# Minibinder variants against a Mycobacteriaceae transmembrane anti-sigma factor

Target sequence: MDCIELVELVTAYLDGSLDPQTRARFDLHLLDCDGCENYLQQFRVTIDTVGRITHEQIDPEFRGRLLRAFRNWR

Starting binder: SEERAKLYIEFLELVRKKAEEDGDKASAKIIKQRKESLEELLKNPSPENQAKLEKMELKFKETLKYLAKKGKGDLGKIFAEQ

The two are predicted to dock like this:
Amino acid sequence: MDCIELVELVTAYLDGSLDPQTRARFDLHLLDCDGCENYLQQFRVTIDTVGRITHEQIDPEFRGRLLRAFRNWR
Amino acid sequence: SEERAKLYIEFLELVRKKAEEDGDKASAKIIKQRKESLEELLKNPSPENQAKLEKMELKFKETLKYLAKKGKGDLGKIFAEQ
């Protein structure tokens, strides 16, 4: 498992939806790669913090830019 | 792209400010470090830094996908409605 594959699997990992073999490969990569361990920590911190942001704290223009980028990123 | 990287920087600053407001200085520091790394990549273009920017854009995409899937908080709920 390389770092790009780990990033692509992070949501399924946190949801508990990885099959046991893939989860084991993910866990082993975390033990062997400090960069991916740091990434996972940063990811958890970011989503927890974002979950506490209220509607009034988001500039409407910025919100629109985020939504457009997300929609077009498919 | 440079446009998506700039958007990610602005997103990280919003999140950093929230962590500071909540008194979570450890989280704010972690977010600030990622933002500064991304800013440095934009300031010093090179083939190596372009590859790093592409990885950072993938990380940003996965963050937005997660927020949309979970619908957490006001921002997550807005993304989930898309």

All structures were predicted, and every reported effect rests on a computed score for the interface rather than on a measurement.

## 1. Binder Ile30 and Gln82

With asparagine in place of Ile30 and valine in place of Gln82, the variant scored level with the starting design, which remained the reference. Asn30 kept target Gln42 but lost Gln41. Valine, unable to hydrogen-bond through its side chain, only packed against target Arg71 and left Leu67. The old contacts therefore seemed dispensable.

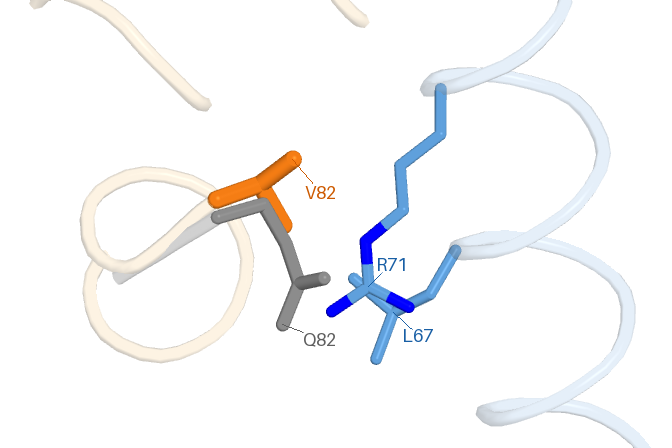
Valine (orange) in place of Gln82 (gray), with target Leu67 and Arg71 in blue. The close-ups each come from a single predicted structure, whose polar contacts are dashed; only those that persist from model to model count as bonds in the text.

## 2. Binder Lys59 and Lys72

Methionine in place of Lys59 and leucine in place of Lys72 were expected to enhance affinity, and this variant became the reference. Met59 lay against target Val7 and Tyr39, as lysine had, but without a charge. Lys72 had only grazed target Gly51, whereas Leu72 reached Ile47 from its loop. Both plausibly suited these nonpolar surfaces better, though neither was tested alone.

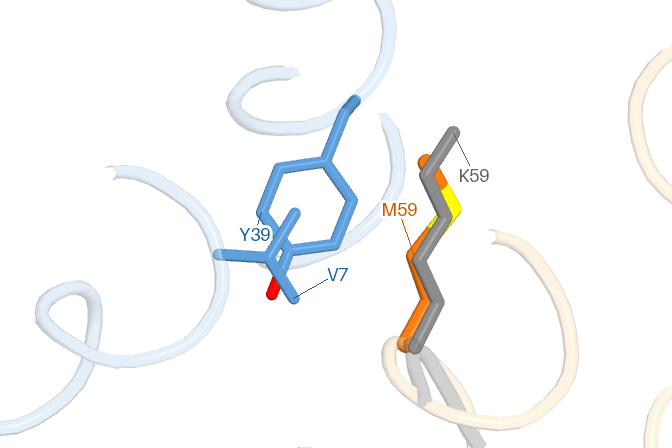
Methionine in place of Lys59, beside target Val7 and Tyr39.

## 3. Binder Tyr66

Leucine in place of Tyr66 was expected to give a weaker binder. From the third helix, tyrosine had spanned target Thr11, Leu14, Phe43 and Ile47; leucine reached only Phe43 and Ile47. The smaller side chain probably left this broad patch partly uncovered.

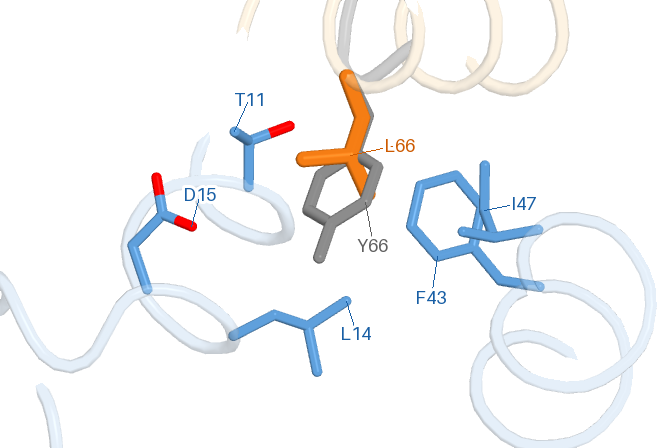
Leucine in place of Tyr66, near target Thr11, Leu14, Phe43 and Ile47.

## 4. Binder Arg4 and Met59

The variant with phenylalanine in place of Arg4 and arginine in place of Met59 scored below the reference. Position 4 still met target Trp73, and position 59 still met Val7 and Tyr39. Returning a charge to that nonpolar site may have been costly, but Phe4 could also have contributed.

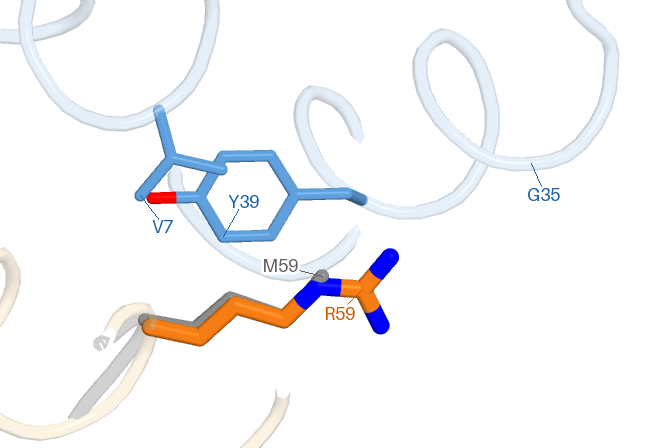
Arginine in place of Met59, near target Val7 and Tyr39.

## 5. Binder Glu10, Phe60 and Tyr66

Threonine in place of Glu10, tyrosine in place of Phe60 and phenylalanine in place of Tyr66 were together expected to reduce affinity sharply. Thr10 stayed against target Phe62 but lost the salt bridge to Arg65. Both aromatic residues kept their partners, although a hydroxyl was added near target Leu66 and Trp73 and removed at binder position 66. The broken bridge was a plausible cause, but was not isolated.

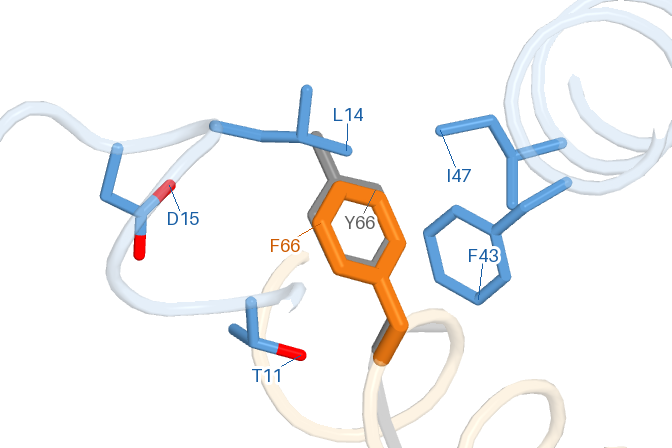
Phenylalanine in place of Tyr66, near target Thr11, Leu14, Phe43 and Ile47.

## 6. Binder Lys55 and Lys69

Methionine in place of Lys55 and arginine in place of Lys69 left expected affinity about unchanged, and were not kept. Met55 touched target Cys3 as well as Ile4. Arg69 preserved the salt bridge to target Asp15 and added a hydrogen bond to Thr11. These gains may have been offset elsewhere, as binder Leu58 and Leu72 lost packing.

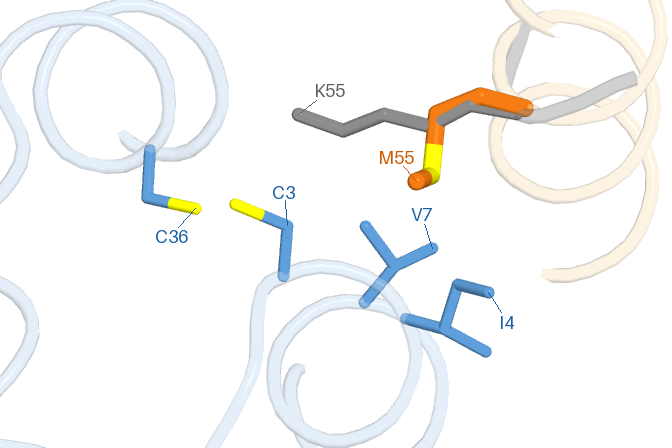
Methionine in place of Lys55, near target Cys3 and Ile4.

## 7. Binder Lys55, Tyr66 and Ala68

A variant with leucine in place of both Lys55 and Tyr66, plus asparagine in place of Ala68, was inferior by the score. Leu55 extended from target Ile4 to Cys3 and Val7, and Asn68 stayed on Phe70. Leu66 again missed target Thr11 and Leu14. Since that substitution had scored lower alone, it could account for the decline.

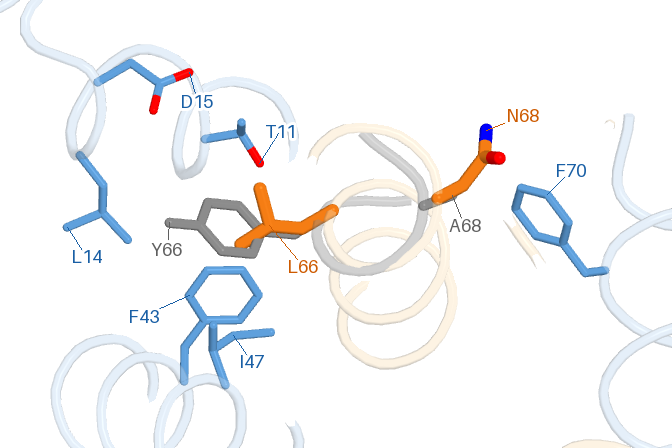
Leucine in place of Tyr66 and asparagine in place of Ala68, with target Thr11, Leu14, Phe43, Ile47 and Phe70.

## 8. Binder Ser27, Leu67 and Gly73

Glutamine in place of Ser27, histidine in place of Leu67 and alanine in place of Gly73 were expected to make a much weaker binder. Gln27 and Ala73 firmed up glancing contacts with target Val45 and Gly51, respectively. His67 kept target Val50, packed against Ile47 and hydrogen-bonded to its backbone. Despite these additions, a polar ring may have suited that hydrophobic site poorly, or the loop may have needed glycine's flexibility.

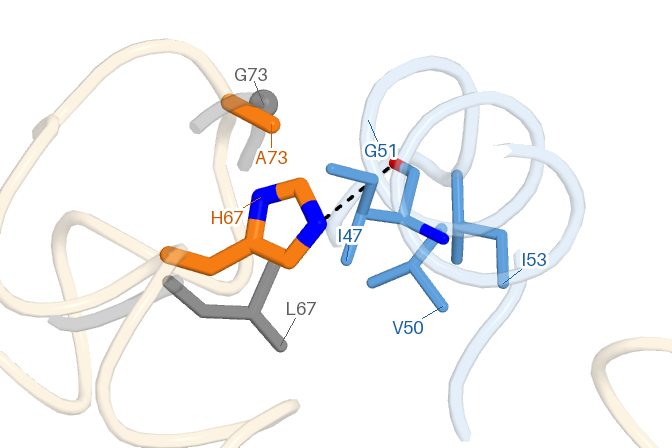
Histidine in place of Leu67 and alanine in place of Gly73, near target Ile47, Val50 and Gly51.

## 9. Binder Leu58 and Gly73

With lysine in place of Leu58 and serine in place of Gly73, the design scored below the reference. Lys58 retained target Ile4 and Val7 and turned packing with Glu8 into a salt bridge. Ser73 pressed against target Val50 and Gly51, while neighboring binder Asp74 lost a hydrogen bond to target His55. Either charge beside nonpolar residues or a disturbed loop could have outweighed the new bridge.

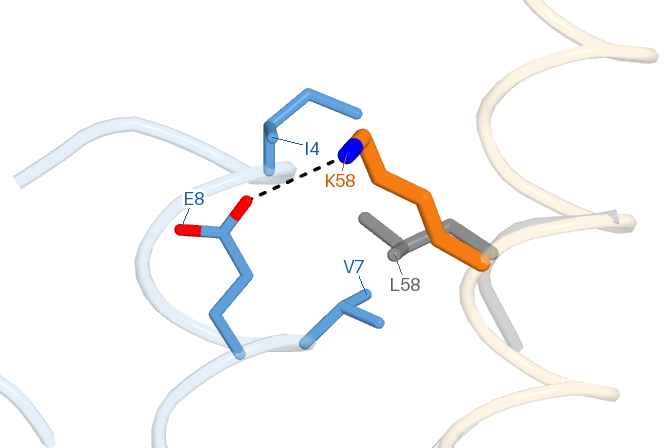
Lysine in place of Leu58, beside target Ile4, Val7 and Glu8.

## 10. Binder Ile30

Proline in place of Ile30 scored about the same as the reference and was not retained. Isoleucine had rested on target Gln41, Gln42 and Val45, whereas proline only brushed Gln42 and Val45. As with asparagine earlier, this suggested a tolerant position, although binder Ser27 may have compensated by packing against target Val45.

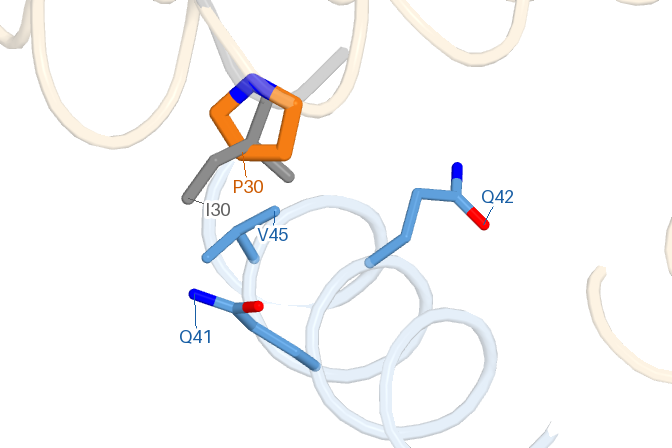
Proline in place of Ile30, near target Gln41, Gln42 and Val45.

## 11. Binder Arg34, Lys70 and Gly71

Isoleucine in place of Arg34, histidine in place of Lys70 and lysine in place of Gly71 were expected to make a stronger binder, which became the reference. Ile34 packed against target Gln42 without arginine's hydrogen bond. His70 formed a hydrogen bond to target Asp15 where lysine had made a salt bridge, and position 71 still lacked a stable partner. Binder Leu72 gained target Gly51, but the contacts did not clearly explain the improvement.

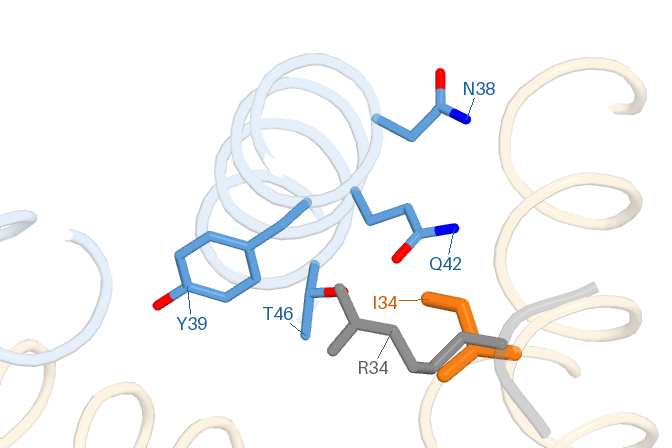
Isoleucine in place of Arg34, near target Tyr39, Gln42 and Thr46.

## 12. Binder Glu62 and Leu75

The combination of leucine in place of Glu62 and tyrosine in place of Leu75 scored far below the reference. Leu62 kept target Val7 but lost Glu8, and nearby binder Leu58 and Met59 also lost packing. Tyr75, in the fourth helix, added target Val50, Ile53 and Arg63 to leucine's partners, Ile58 and Leu66. The larger ring may have crowded this site and shifted the binder, though its effect was not separated from that of Leu62.

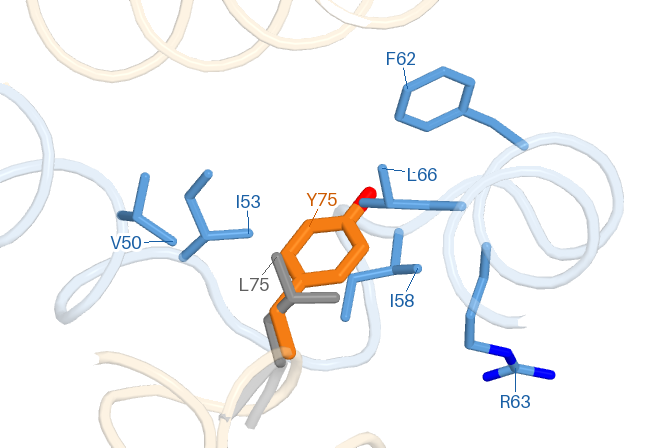
Tyrosine in place of Leu75, among target Val50, Ile53, Ile58, Arg63 and Leu66.

## 13. Binder Arg4

Lysine in place of Arg4 had little effect on expected affinity, so arginine stayed. Both lay against target Trp73, and either long, positively charged side chain appeared to suit the aromatic ring.

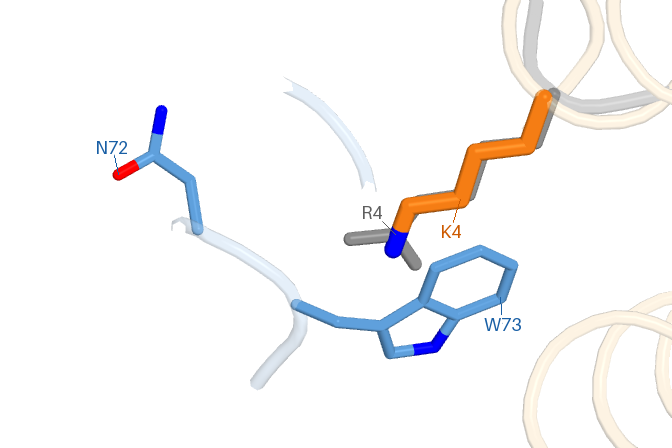
Lysine in place of Arg4, beside target Asn72 and Trp73.

## 14. Binder Ala19 and Glu21

Glycine in place of Ala19 and leucine in place of Glu21 were neutral by the score and were set aside. Position 19 only skimmed target Thr49 before and after. Leu21 gave up the hydrogen bond to target Gln57, suggesting that this bond contributed little.

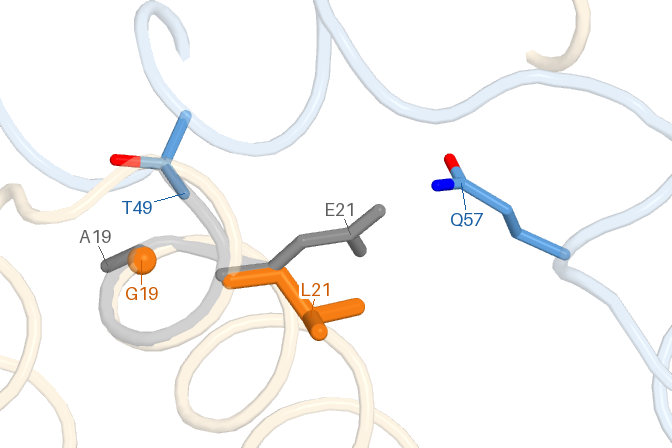
Glycine in place of Ala19 and leucine in place of Glu21, near target Thr49 and Gln57.

## 15. Binder Lys65 and Lys69

With phenylalanine in place of Lys65 and tyrosine in place of Lys69, the variant scored on a par with the reference, which stood. Phe65 spread from target Phe70 to Trp73 and Arg74, while Tyr69 lost the salt bridge to Asp15. A gain and a loss may have cancelled, or both may have been minor.

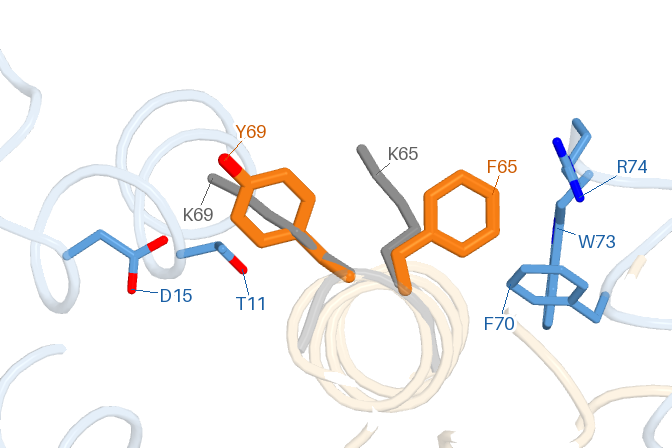
Phenylalanine in place of Lys65 and tyrosine in place of Lys69, with target Asp15, Phe70, Trp73 and Arg74.

## 16. Binder Phe79

Leucine in place of Phe79 was superior by the score and was carried into the reference. Phenylalanine had touched target Leu66, Leu67 and Phe70; leucine touched only Phe70. Meanwhile binder Leu64 gained target Leu66, and binder Phe11 moved from target Leu66 to Thr46 and Phe62. The smaller residue may have let the surrounding hydrophobic side chains settle more comfortably.

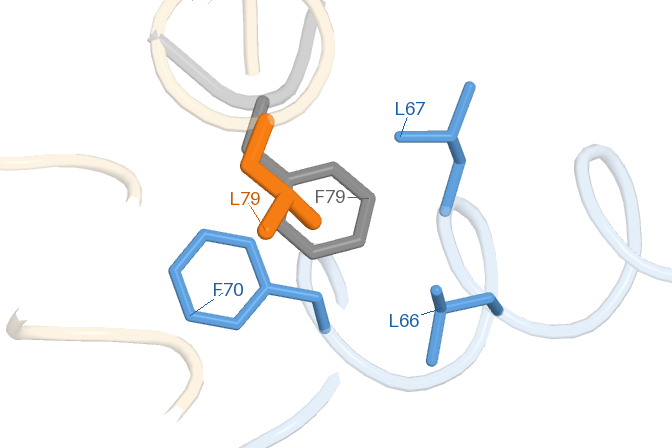
Leucine in place of Phe79, near target Leu66, Leu67 and Phe70.

## 17. Binder Leu7, Met59 and Leu64

Tryptophan in place of both Leu7 and Met59, with valine in place of Leu64, was expected to reduce affinity greatly. Trp7 exchanged target Arg65 for Ala69. Trp59 left target Val7 and, keeping Tyr39, reached Gln42, Phe43 and Thr46. Val64 traded target Leu66 for Trp73. The bulky rings may have displaced the helices, as binder contacts with target Ile4 and Glu8 were also lost, but no single substitution could be blamed.

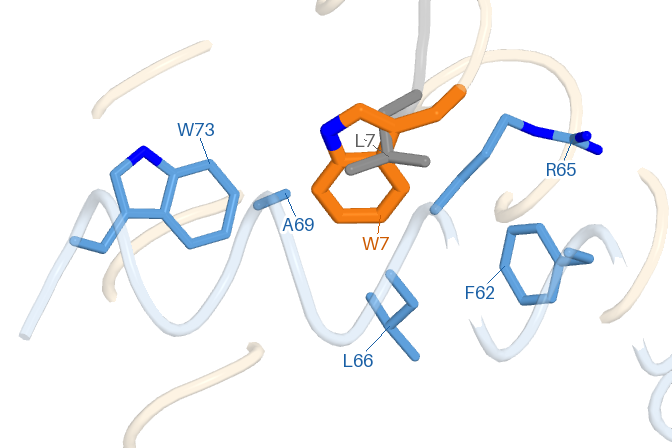
Tryptophan in place of Leu7, near target Phe62, Arg65, Leu66 and Ala69.

## 18. Binder Glu62 and Gly73

Arginine in place of Glu62 and asparagine in place of Gly73 yielded a variant that was inferior by the score. Arg62 kept target Val7 and Glu8 and added a hydrogen bond to the Glu8 backbone. Unlike glycine, Asn73 hydrogen-bonded to the backbone of target Val50 and Ile53. Binder Phe11, however, lost target Thr46 and Phe62 and returned to Leu66. The new bonds may have come at the expense of hydrophobic fit or loop geometry.

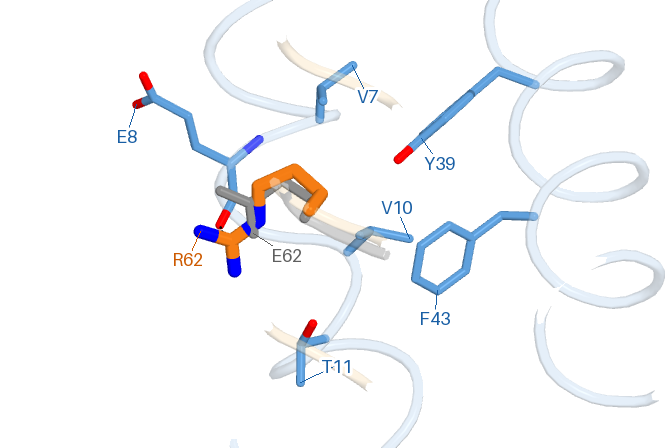
Arginine in place of Glu62, near target Val7, Glu8 and Thr11.

## 19. Binder Glu21

Lysine in place of Glu21 scored much like the reference and was not adopted. The hydrogen bond to target Gln57 gave way to a faint contact. As with leucine here, the bond appeared expendable, even when the charge was reversed.

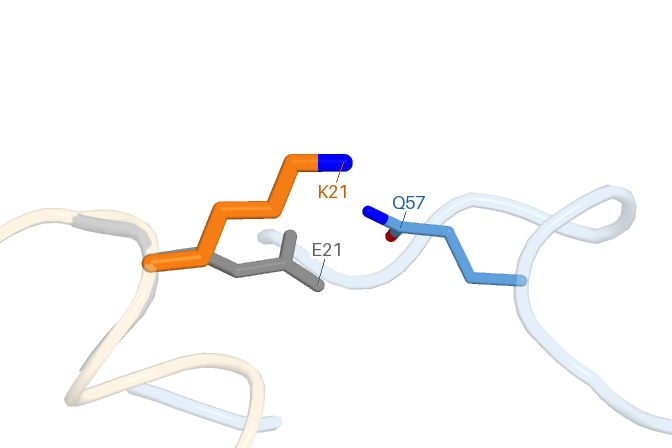
Lysine in place of Glu21, beside target Gln57.

## The resulting design and the target's preferences

Variant 16 was the best design. It carried Ile34, Met59, His70, Lys71, Leu72 and Leu79, scored far above the start and had a confidently predicted interface.

Final binder: SEERAKLYIEFLELVRKKAEEDGDKASAKIIKQIKESLEELLKNPSPENQAKLEKMELMFKETLKYLAKHKLGDLGKILAEQ

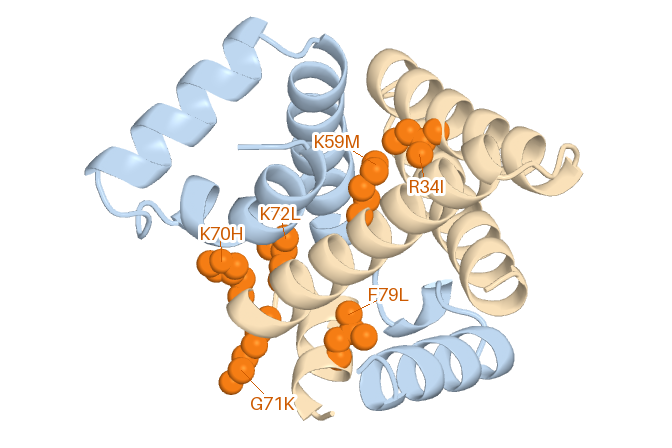
The final complex, with the target pale blue, the binder pale orange and side chains that differ from the start as orange spheres.

The predictions favored well-fitted nonpolar side chains along the target's helices. Binder Leu58 and Met59 covered the surface around target Ile4, Val7 and Tyr39, while Tyr66 spanned Thr11, Leu14, Phe43 and Ile47. Binder Phe11, Leu67, Leu72 and Leu75 gathered around target Ile47 and Val50. Binder Leu7, Phe60, Leu64 and Leu79 covered target Phe62, Leu66, Phe70 and Trp73. Single substitutions gave the clearest evidence on size: tyrosine was preferred to leucine at binder position 66, and leucine to phenylalanine at 79.

Among polar contacts, the salt bridge from binder Glu10 to target Arg65 looked worth preserving, and binder Lys69 and His70 complemented target Asp15. Binder positions 21 and 30 were tolerant, and position 4 accepted arginine or lysine.

The predictions argued against positive charge at binder positions 58 and 59, histidine at 67, larger rings at 7, 59 and 75, and replacing Glu62 or Gly73, although these were only tested in combinations. Extra contacts or hydrogen bonds alone did not reliably raise expected affinity.